Client: The target is a bacterial DUF2267 domain-containing protein.

Target sequence: MNFEKYVANGNLFLKELAEELGVPGDKDRAGRILRAVLHALRRRLTPEEFLDLLAQLPMCIKAIAVDGWRITESPDKSIKHVEDLIHAVMEEDRRTAARDLGNEQHAKEAIKAVIRVIKRHVSDGEIKDVEAELPKQLREFIEEA

Starting minibinder: SDLARAAARAVENPGTLDEAQRLIRRLLRAFRRARSPEEREFFFTLILLVALYATEGARQREQ

A model of the two together, with the target as the first chain:
């Protein structure tokens, strides 16, 4: 077990995300947005698929993903359209959503940025498995990110 | 406790990602069949241990 490696890999992931979000160096904001997106995704996916997805992410990101998880509430199939996902993400970042995410259009772009970074760290096969659980609009949203 | 022993071994000596993911599915089945809140909490804890430590160990082996 190497805590220094976990911390370094987590910080590299947040640095990459901050750059993708257009806020280089702001890892705190990147972390809040990442947490919100991961928690919204875990609500929509089955526990099996969400756990498969995070298995390919760095240790500190896994820890963020599972924090506070009420696993029996997954999957929340009321999250069907991109707007539902946007609202779920803004709800997960409720205290700071206006500052971190702005309006719904800015939130949509932030979610795409998170998805792009995740797609760089996770196999194509795993992304296809995630997409297979999702309705068409959400599947296309993940593909187009 | 065969599942508890399997989880402990997977954390101490991680195998492949596939092995960890299959173990997580076994643990999820046990979680869903649990007959008491104490049993559900026990299996949920094992799920988190495998999902964090065994998959991370497996991921590092594959790098």
């Amino acid at each position: 077990m190497n805590f220094e490696k976990y911390v370094a890999n987590g910080n590299l992931f947040l640095k990459e995300l901050a750059e993708e979000l257009g806020v280089p160096g702001d890892k705190d904001r990147a972390g809040r947005i990442l947490r919100a997106v991961l928690h919204a995704l875990r609500r929509r996916l089955t526990p099996e698929e969400f756990l498969d997805l995070l298995a390919q992410l760095p240790m500190c990101i896994k820890a963020i993903a599972v924090d506070g998880w009420r696993i029996t509430e997954s999957p929340d199939k009321s999250i069907k359209h991109v707007e539902d996902l946007i609202h779920a993400v803004m709800e997960e970042d409720r205290r700071t959503a206006a500052r971190d995410l702005g309006n719904e259009q800015h939130a949509k772009e932030a979610i795409k940025a998170v998805i792009r970074v995740i797609k760089r760290h996770v196999s194509d096969g795993e992304i296809k498995d995630v997409e297979a659980e999702l309705p068409k609009q959400l599947r296309e949203f993940i593909e187009e990110a | 406790s065969d599942l508890a022993r399997a989880a402990a071994r997977a954390v101490e000596n991680p195998g492949t990602l596939d092995e960890a993911q299959r173990l997580i599915r076994r643990l999820l089945r046990a979680f869903r069949r649990a007959r008491s809140p104490e049993e559900r909490e026990f299996f949920f804890t094992l799920i988190l241990l495998v999902a964090l430590y065994a998959t991370e160990g497996a991921r590092q082996r594959e790098q």

Consultant: All structures and binding effects discussed here are computed predictions, not measurements.

Client: The binder's Leu48 rests against target Val66. Would dropping L48F from the panel mean missing a better binder?

Consultant: No, drop it; predicted binding declines sharply. The variant has no reliable placement on the target, perhaps because an aromatic ring is too bulky for the space beside Val66.

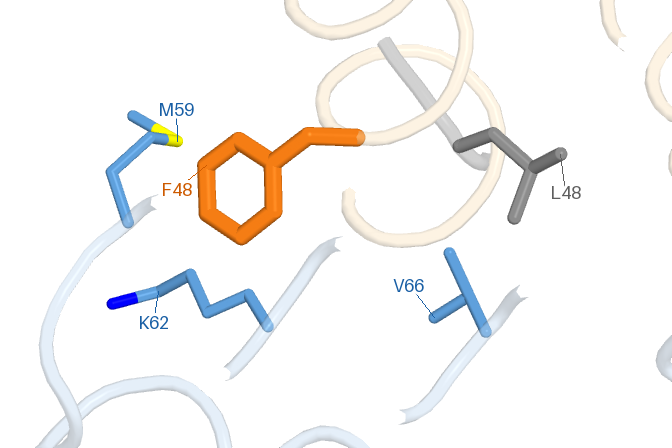
L48F beside target Met59, Lys62 and Val66, with the old side chain gray, the new one orange and target residues blue. Only one of the repeated predictions is pictured each time, with dashes for its possible hydrogen bonds; the text counts only contacts that most of the models share.

Client: I'm thinking about Y53F, where the tyrosine touches target Met1 and Met59. Worth it?

Consultant: Probably, yes. A gain in binding is predicted, and this variant becomes the incumbent. Phenylalanine keeps both contacts and lacks only the hydroxyl, so the greasy methionines likely prefer a wholly nonpolar ring.

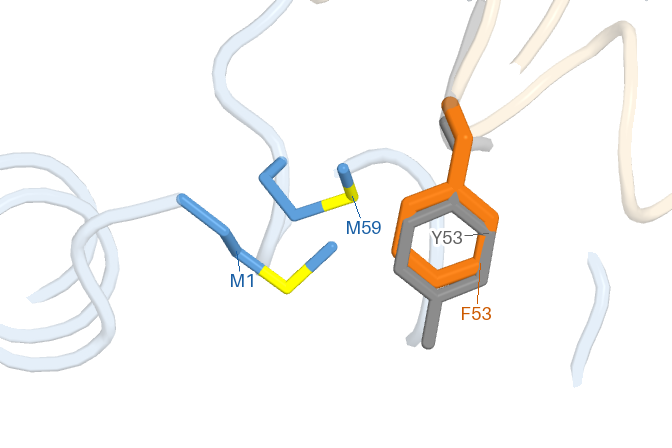
Y53F with target Met1 and Met59.

Client: Binder Thr55 sits against target Ala55. Is T55W a favourable change?

Consultant: No, it is predicted to be strongly unfavourable, and no convincing complex emerges. The helix probably lies too close to the target here to accommodate tryptophan.

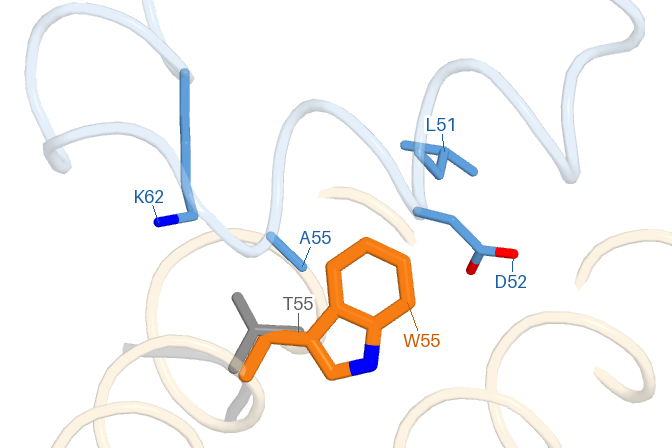
T55W near target Leu51, Asp52, Ala55 and Lys62.

Client: Take L28K/A51E/F53W/T55F. Binder Leu28 meets target Pro47 and Glu48, Ala51 grazes target Leu51 and Lys62, Phe53 touches the two target methionines, and Thr55 meets target Ala55. Is the effect on affinity positive, negative, or null?

Consultant: Negative, by a large predicted margin, with no dependable binding position. Charges in a largely nonpolar face and extra bulk could both hurt, but no single mutation can be blamed.

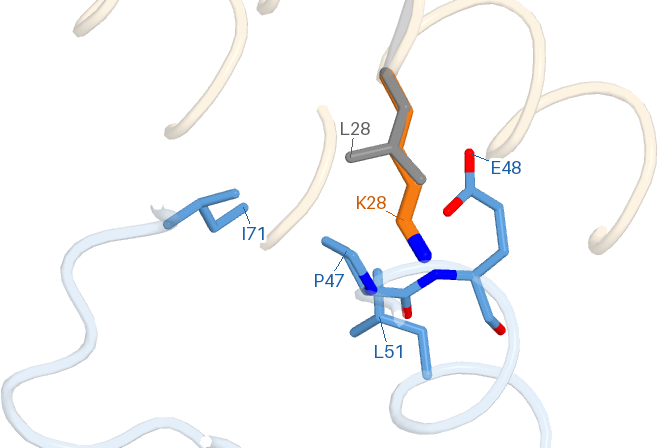
L28K, with the variant laid onto the earlier design's pose, near target Pro47, Glu48, Leu51 and Ile71.

Client: Binder Arg25 forms a salt bridge with target Asp52, and binder Glu56 forms one with target Lys62. Would I miss anything by dropping R25K/E56R?

Consultant: No, drop it; modelled binding falls steeply, and the binder's placement becomes uncertain. Lysine preserves the charge at 25, so I suspect mainly Arg56, which would face the target's equally positive Lys62.

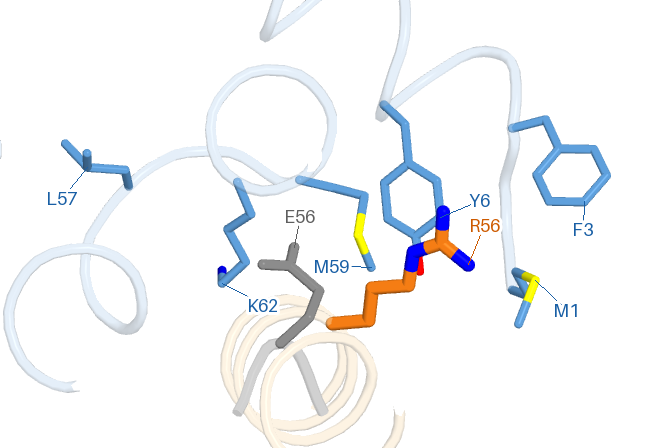
E56R, with the variant laid onto the earlier design's pose, near target Tyr6, Met59 and Lys62.

Client: What about L28F on helix 2, where the leucine lies against target Pro47 and Glu48? Worth it?

Consultant: Not for binding; little change is expected, so Leu28 stays. The ring also reaches target Leu51 and Ile71, but binder Ile24 loses its contact with that leucine. The packing seems to be redistributed without improving.

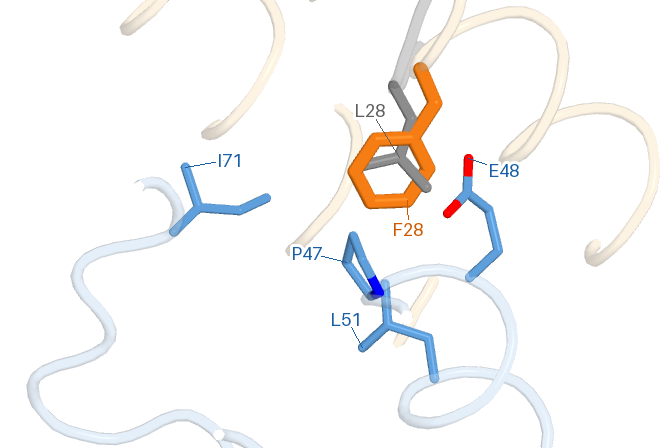
L28F among target Pro47, Glu48, Leu51 and Ile71.

Client: Besides its salt bridge, binder Glu56 touches target Tyr6 and Met59. Could you say whether E56D is favourable?

Consultant: It is predicted to be neutral, and Glu56 stays. The shorter aspartate loses the bridge to target Lys62 but makes a hydrogen bond to target Tyr6, which may compensate.

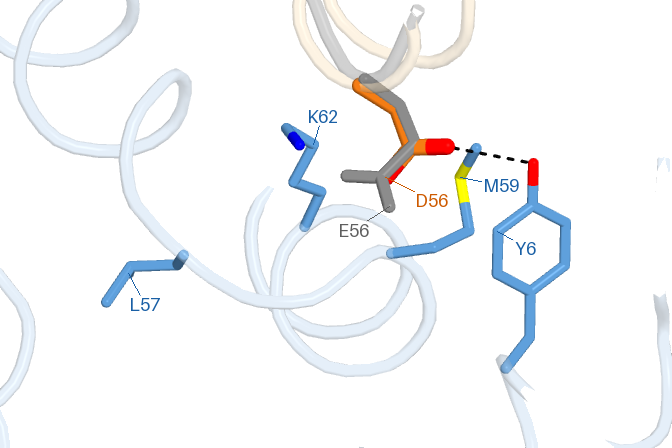
E56D with target Tyr6, Leu57, Met59 and Lys62.

Client: Binder Gln60, near the end of helix 3, only brushes target Tyr6. Is Q60L positive, negative, or null?

Consultant: Positive for predicted affinity, so it joins the incumbent. Leucine lightly touches target Lys5, Tyr6 and Asn9, while binder Glu56 and Arg59 gain hydrogen bonds to the target backbone at Met59 and Leu57, respectively. The benefit may come from seating this end of the helix better.

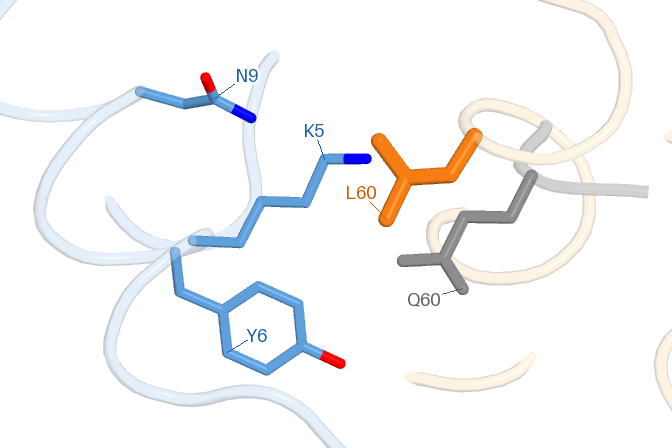
Q60L near target Lys5, Tyr6 and Asn9.

Client: I'm tempted to drop L48I/R61A. Binder Leu48 contacts target Val66, and Arg61 has no lasting partner. Would I miss a better binder?

Consultant: No, it is expected to bind about the same, and the incumbent stands. Isoleucine keeps the Val66 contact, suggesting that this spot accepts another aliphatic side chain of the same size.

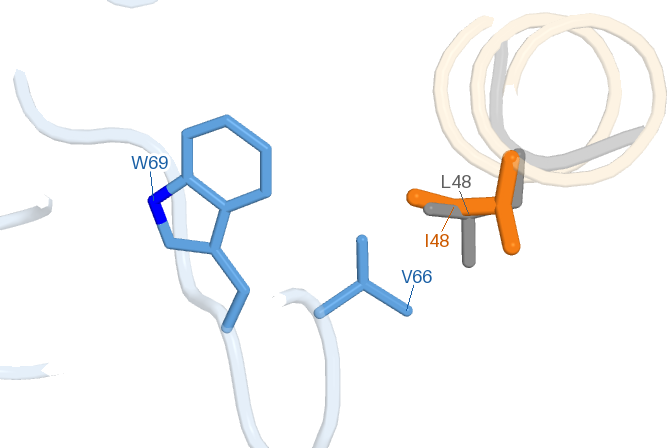
L48I beside target Val66 and Trp69.

Client: Binder Arg59 lies along target Gln56, Leu57 and Pro58, with its backbone hydrogen bond, while Leu60 skims target Lys5, Tyr6 and Asn9. Is R59A/L60Y worth it?

Consultant: Probably not; binding is predicted to fall a long way. Ala59 only grazes target Ala55 and Gln56, and Tyr60 only the latter. The backbone hydrogen bonds from binder positions 56 and 59 both disappear, so this end likely loses its anchoring, through either mutation or both.

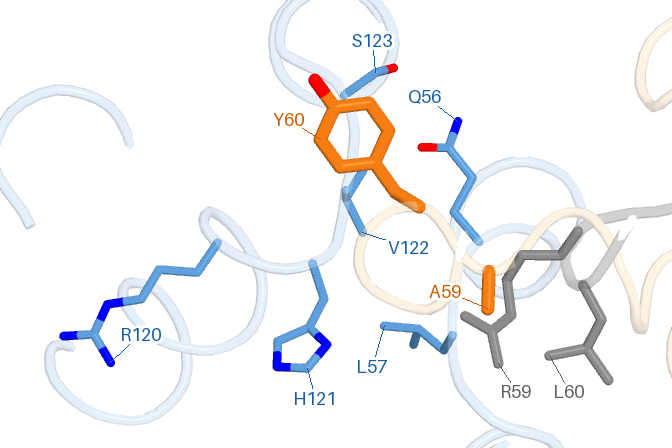
R59A/L60Y, with the old binder laid onto the new pose, showing target Gln56, Leu57 and Arg120 to Ser123.

Client: Binder Phe44 leans on target Trp69 and Ile71. Is F44S favourable?

Consultant: Neither favourable nor harmful in the prediction, so it is not adopted. Serine scarcely reaches Ile71, but binder Ile47 now contacts it. That cover from a neighbour may make the ring dispensable.

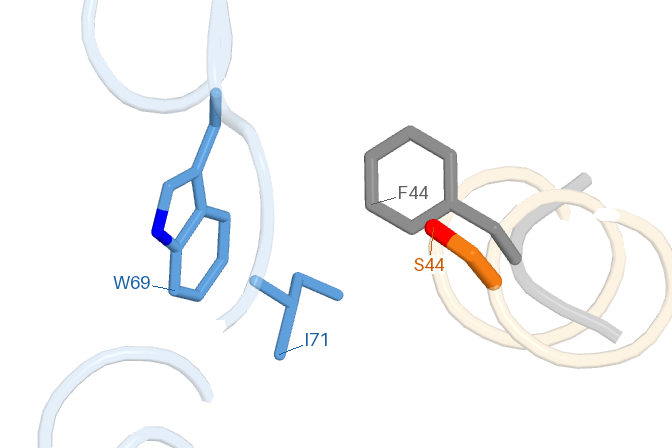
F44S with target Trp69 and Ile71.

Client: F44P/F53R/T55K/E56D changes the binder residues facing target Ile71, Met59, Ala55 and Lys62, respectively. Positive, negative, or null?

Consultant: Strongly negative, as computed, with no trustworthy bound arrangement. E56D alone is tolerated on an earlier incumbent, so likelier causes are proline disrupting helix 3 and positive charges meeting nonpolar partners.

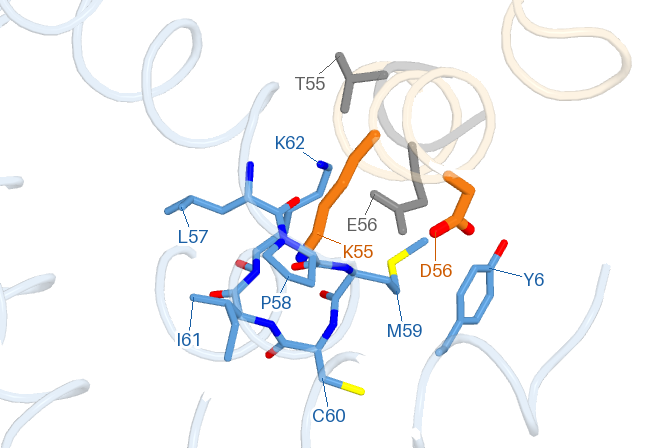
T55K/E56D, with the variant laid onto the earlier design's pose, near target Tyr6, Pro58, Met59 and Lys62.

Client: Binder Leu17 touches target Ala55, Gln21 brushes target Asp52 and Ala55, Arg25 bridges to that aspartate, and Phe44 meets target Trp69 and Ile71. Would dropping L17F/Q21M/R25M/F44Y cost me a better binder?

Consultant: No, drop it; predicted binding is far weaker, and the model cannot place the binder with confidence. Losing the salt bridge and crowding target Ala55 are plausible causes that this variant cannot separate.

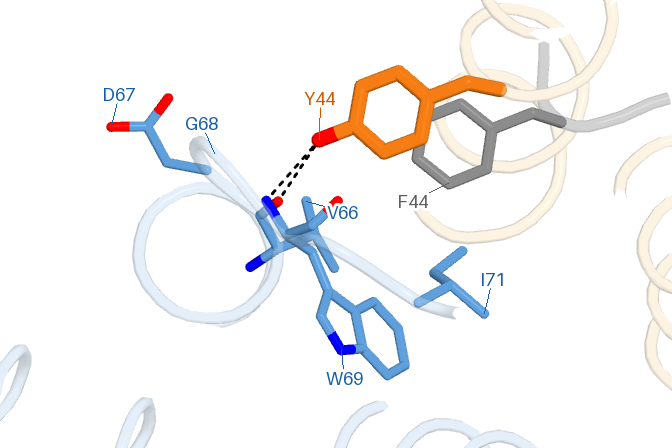
F44Y near target Val66, Trp69 and Ile71.

Client: I'm considering R32Y/E41R/F44H/A51T. On the binder, Arg32 bridges to target Glu48, Glu41 has no stable contact, Phe44 meets target Trp69 and Ile71, and Ala51 grazes target Leu51 and Lys62. Worth it?

Consultant: Probably, yes. Binding is predicted to improve, and all four enter the incumbent. Thr51 settles against target Leu51, as do binder Leu28 and Ile47. His44 keeps the Ile71 contact, Tyr32 touches the target only lightly, and Arg41 has no steady partner. Closer packing around target Leu51 may explain the gain, though no mutation earns the credit alone.

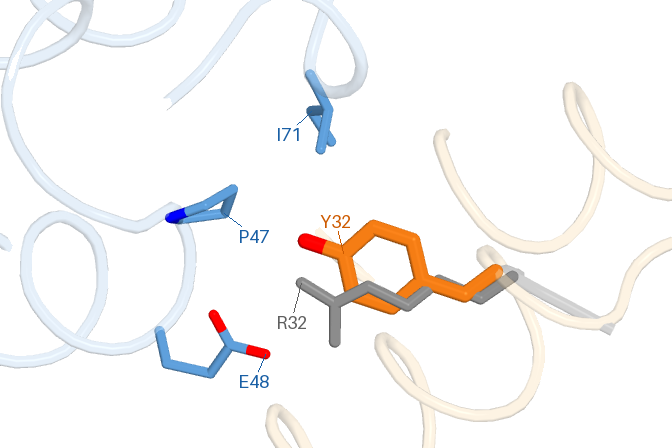
R32Y near target Pro47, Glu48 and Ile71.

Client: Is R41E/H44F/T51A/F53Y favourable? It restores starting residues at the binder's unpartnered Arg41, His44 by target Ile71, Thr51 by target Leu51, and Phe53 by target Met1 and Met59.

Consultant: No, it is modelled as very unfavourable. Phe44 regains target Trp69, but Ala51 hardly reaches Leu51, Tyr53 loses Met1, and binder Leu52 loses target Ala63. This fits a role for threonine at 51 and phenylalanine at 53, without isolating either.

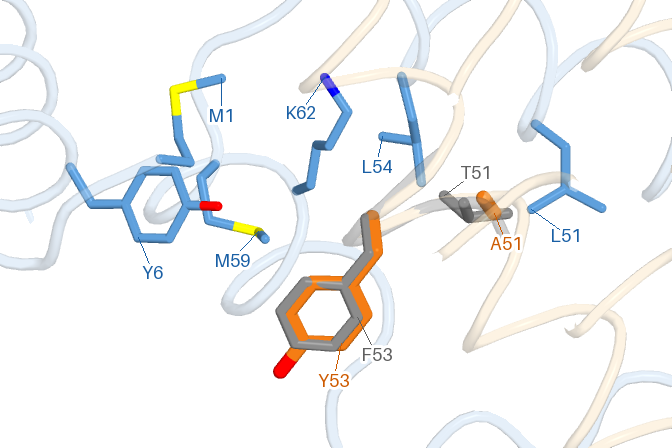
T51A/F53Y with target Met1, Leu51, Met59 and Lys62.

Client: Binder Phe31 rests on target Ile71 and Thr72, while binder Ala54 makes no sustained contact. Is F31Y/A54G positive, negative, or null?

Consultant: Negative, with a large predicted loss. The contacts are unchanged and don't explain it. Glycine may destabilize helix 3, or the added hydroxyl may be costly to bury.

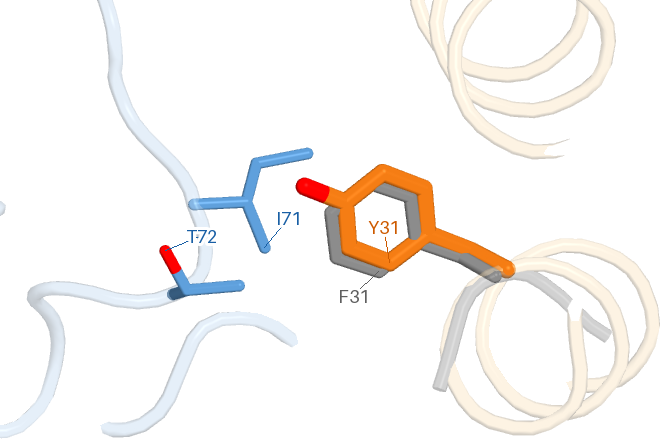
F31Y against target Ile71 and Thr72.

Client: Binder Gln21 now hydrogen-bonds to the backbone of target Asp52, and His44 touches target Ile71. Binder Glu56 and Arg59 hold the target backbone, with Glu56 also bridging to target Lys62. Would I lose out by dropping Q21K/H44L/E56Q/R59I?

Consultant: No, drop it; binding is expected to decline greatly. Lys21 gains a salt bridge to target Glu126, but Leu44 loses steady contact, Gln56 trades its bridge for a hydrogen bond, and Ile59 lacks the bond to target Leu57. Weaker polar anchoring on helix 3 is a plausible cause.

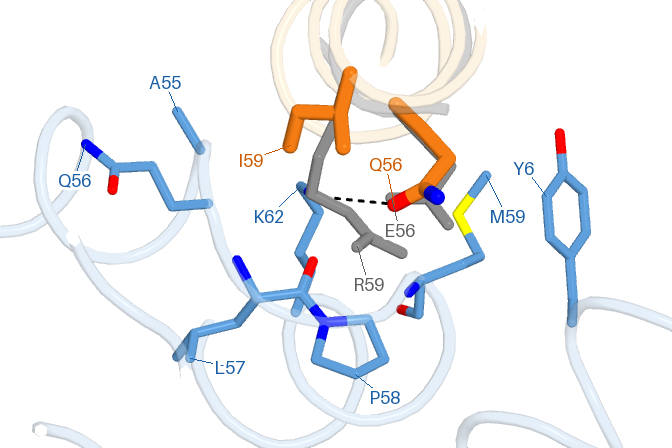
E56Q/R59I with target Tyr6, Gln56, Leu57, Met59 and Lys62.

Client: How about A20M/L48I? Binder Ala20 has no regular target contact, and Leu48 meets target Val66. Worth it?

Consultant: Probably, yes. Stronger binding is predicted, and both pass into the incumbent. Ile48 keeps Val66, Met20 has no steady target partner, and binder Gln21 gains packing against target Asp52. The contacts explain little. Since L48I/R61A makes no predicted difference, Met20 may help indirectly, but the background has changed too.

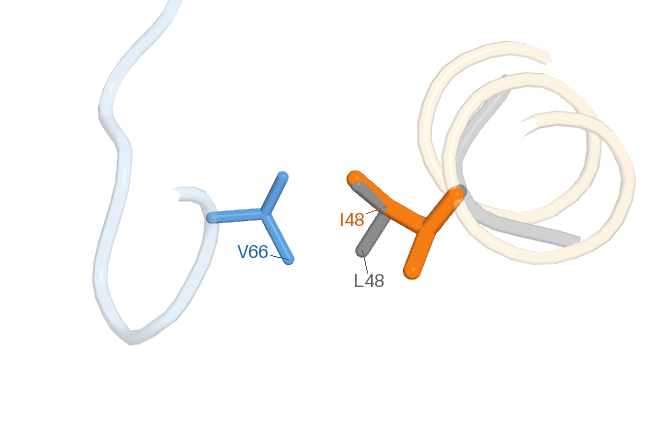
L48I beside target Val66.

Client: Binder Arg25 lies against target Glu48 and bridges to target Glu49 and Asp52. Is the effect of R25E positive, negative, or null?

Consultant: Negative; predicted affinity falls, and Arg25 stays. Both bridges vanish and the glutamate sits near target Asp52, where like charges probably repel.

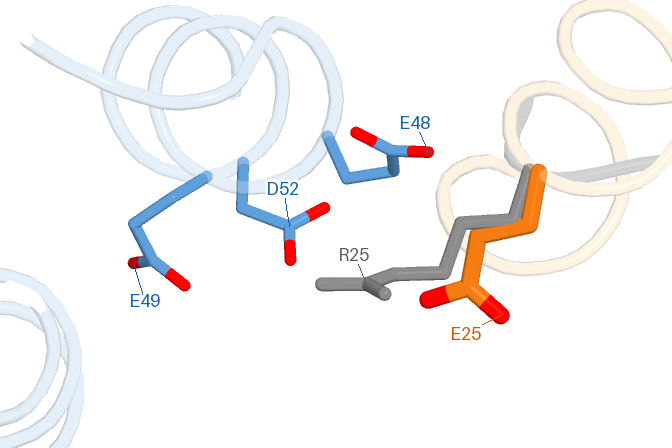
R25E facing target Glu48, Glu49 and Asp52.

Client: Which design comes out best overall?

Consultant: The incumbent carrying A20M/R32Y/E41R/F44H/L48I/A51T/Y53F/Q60L. It is predicted to bind far better than the start, with a confidently modelled interface.

Final sequence: SDLARAAARAVENPGTLDEMQRLIRRLLRAFYRARSPEERRFFHTLIILVTLFATEGARLREQ

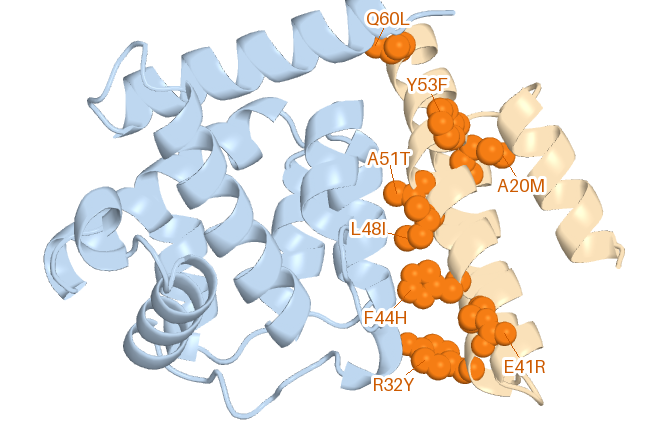
The whole final complex, with the target pale blue, the binder pale orange and side chains that differ from the start as orange spheres.

Client: What does this target want from a binder?

Consultant: The predictions favour a close-fitting, mostly nonpolar face on helices 2 and 3. Binder Ile24, Leu28, Ile47 and Thr51 gather around target Leu51, and binder Leu52 meets target Met59, Lys62 and Ala63. They also favour phenylalanine at 31 by target Ile71 and at 53 by target Met59, isoleucine or leucine at 48 by target Val66, a compact residue at 55, and leucine at 60. Position 44 can do without its ring.

Polar anchors complete the face: binder Arg25 against the target's acidic Glu49 and Asp52, an acidic residue at 56 near target Tyr6 and Lys62, and binder Arg59 reaching the target backbone at Leu57.

The predictions argue most directly against large aromatics at 48 or 55 and a negative charge at 25. On the weaker evidence of combined mutations, also avoid charges in the nonpolar face, a positive charge at 56, removing Arg59, and proline or glycine within helix 3.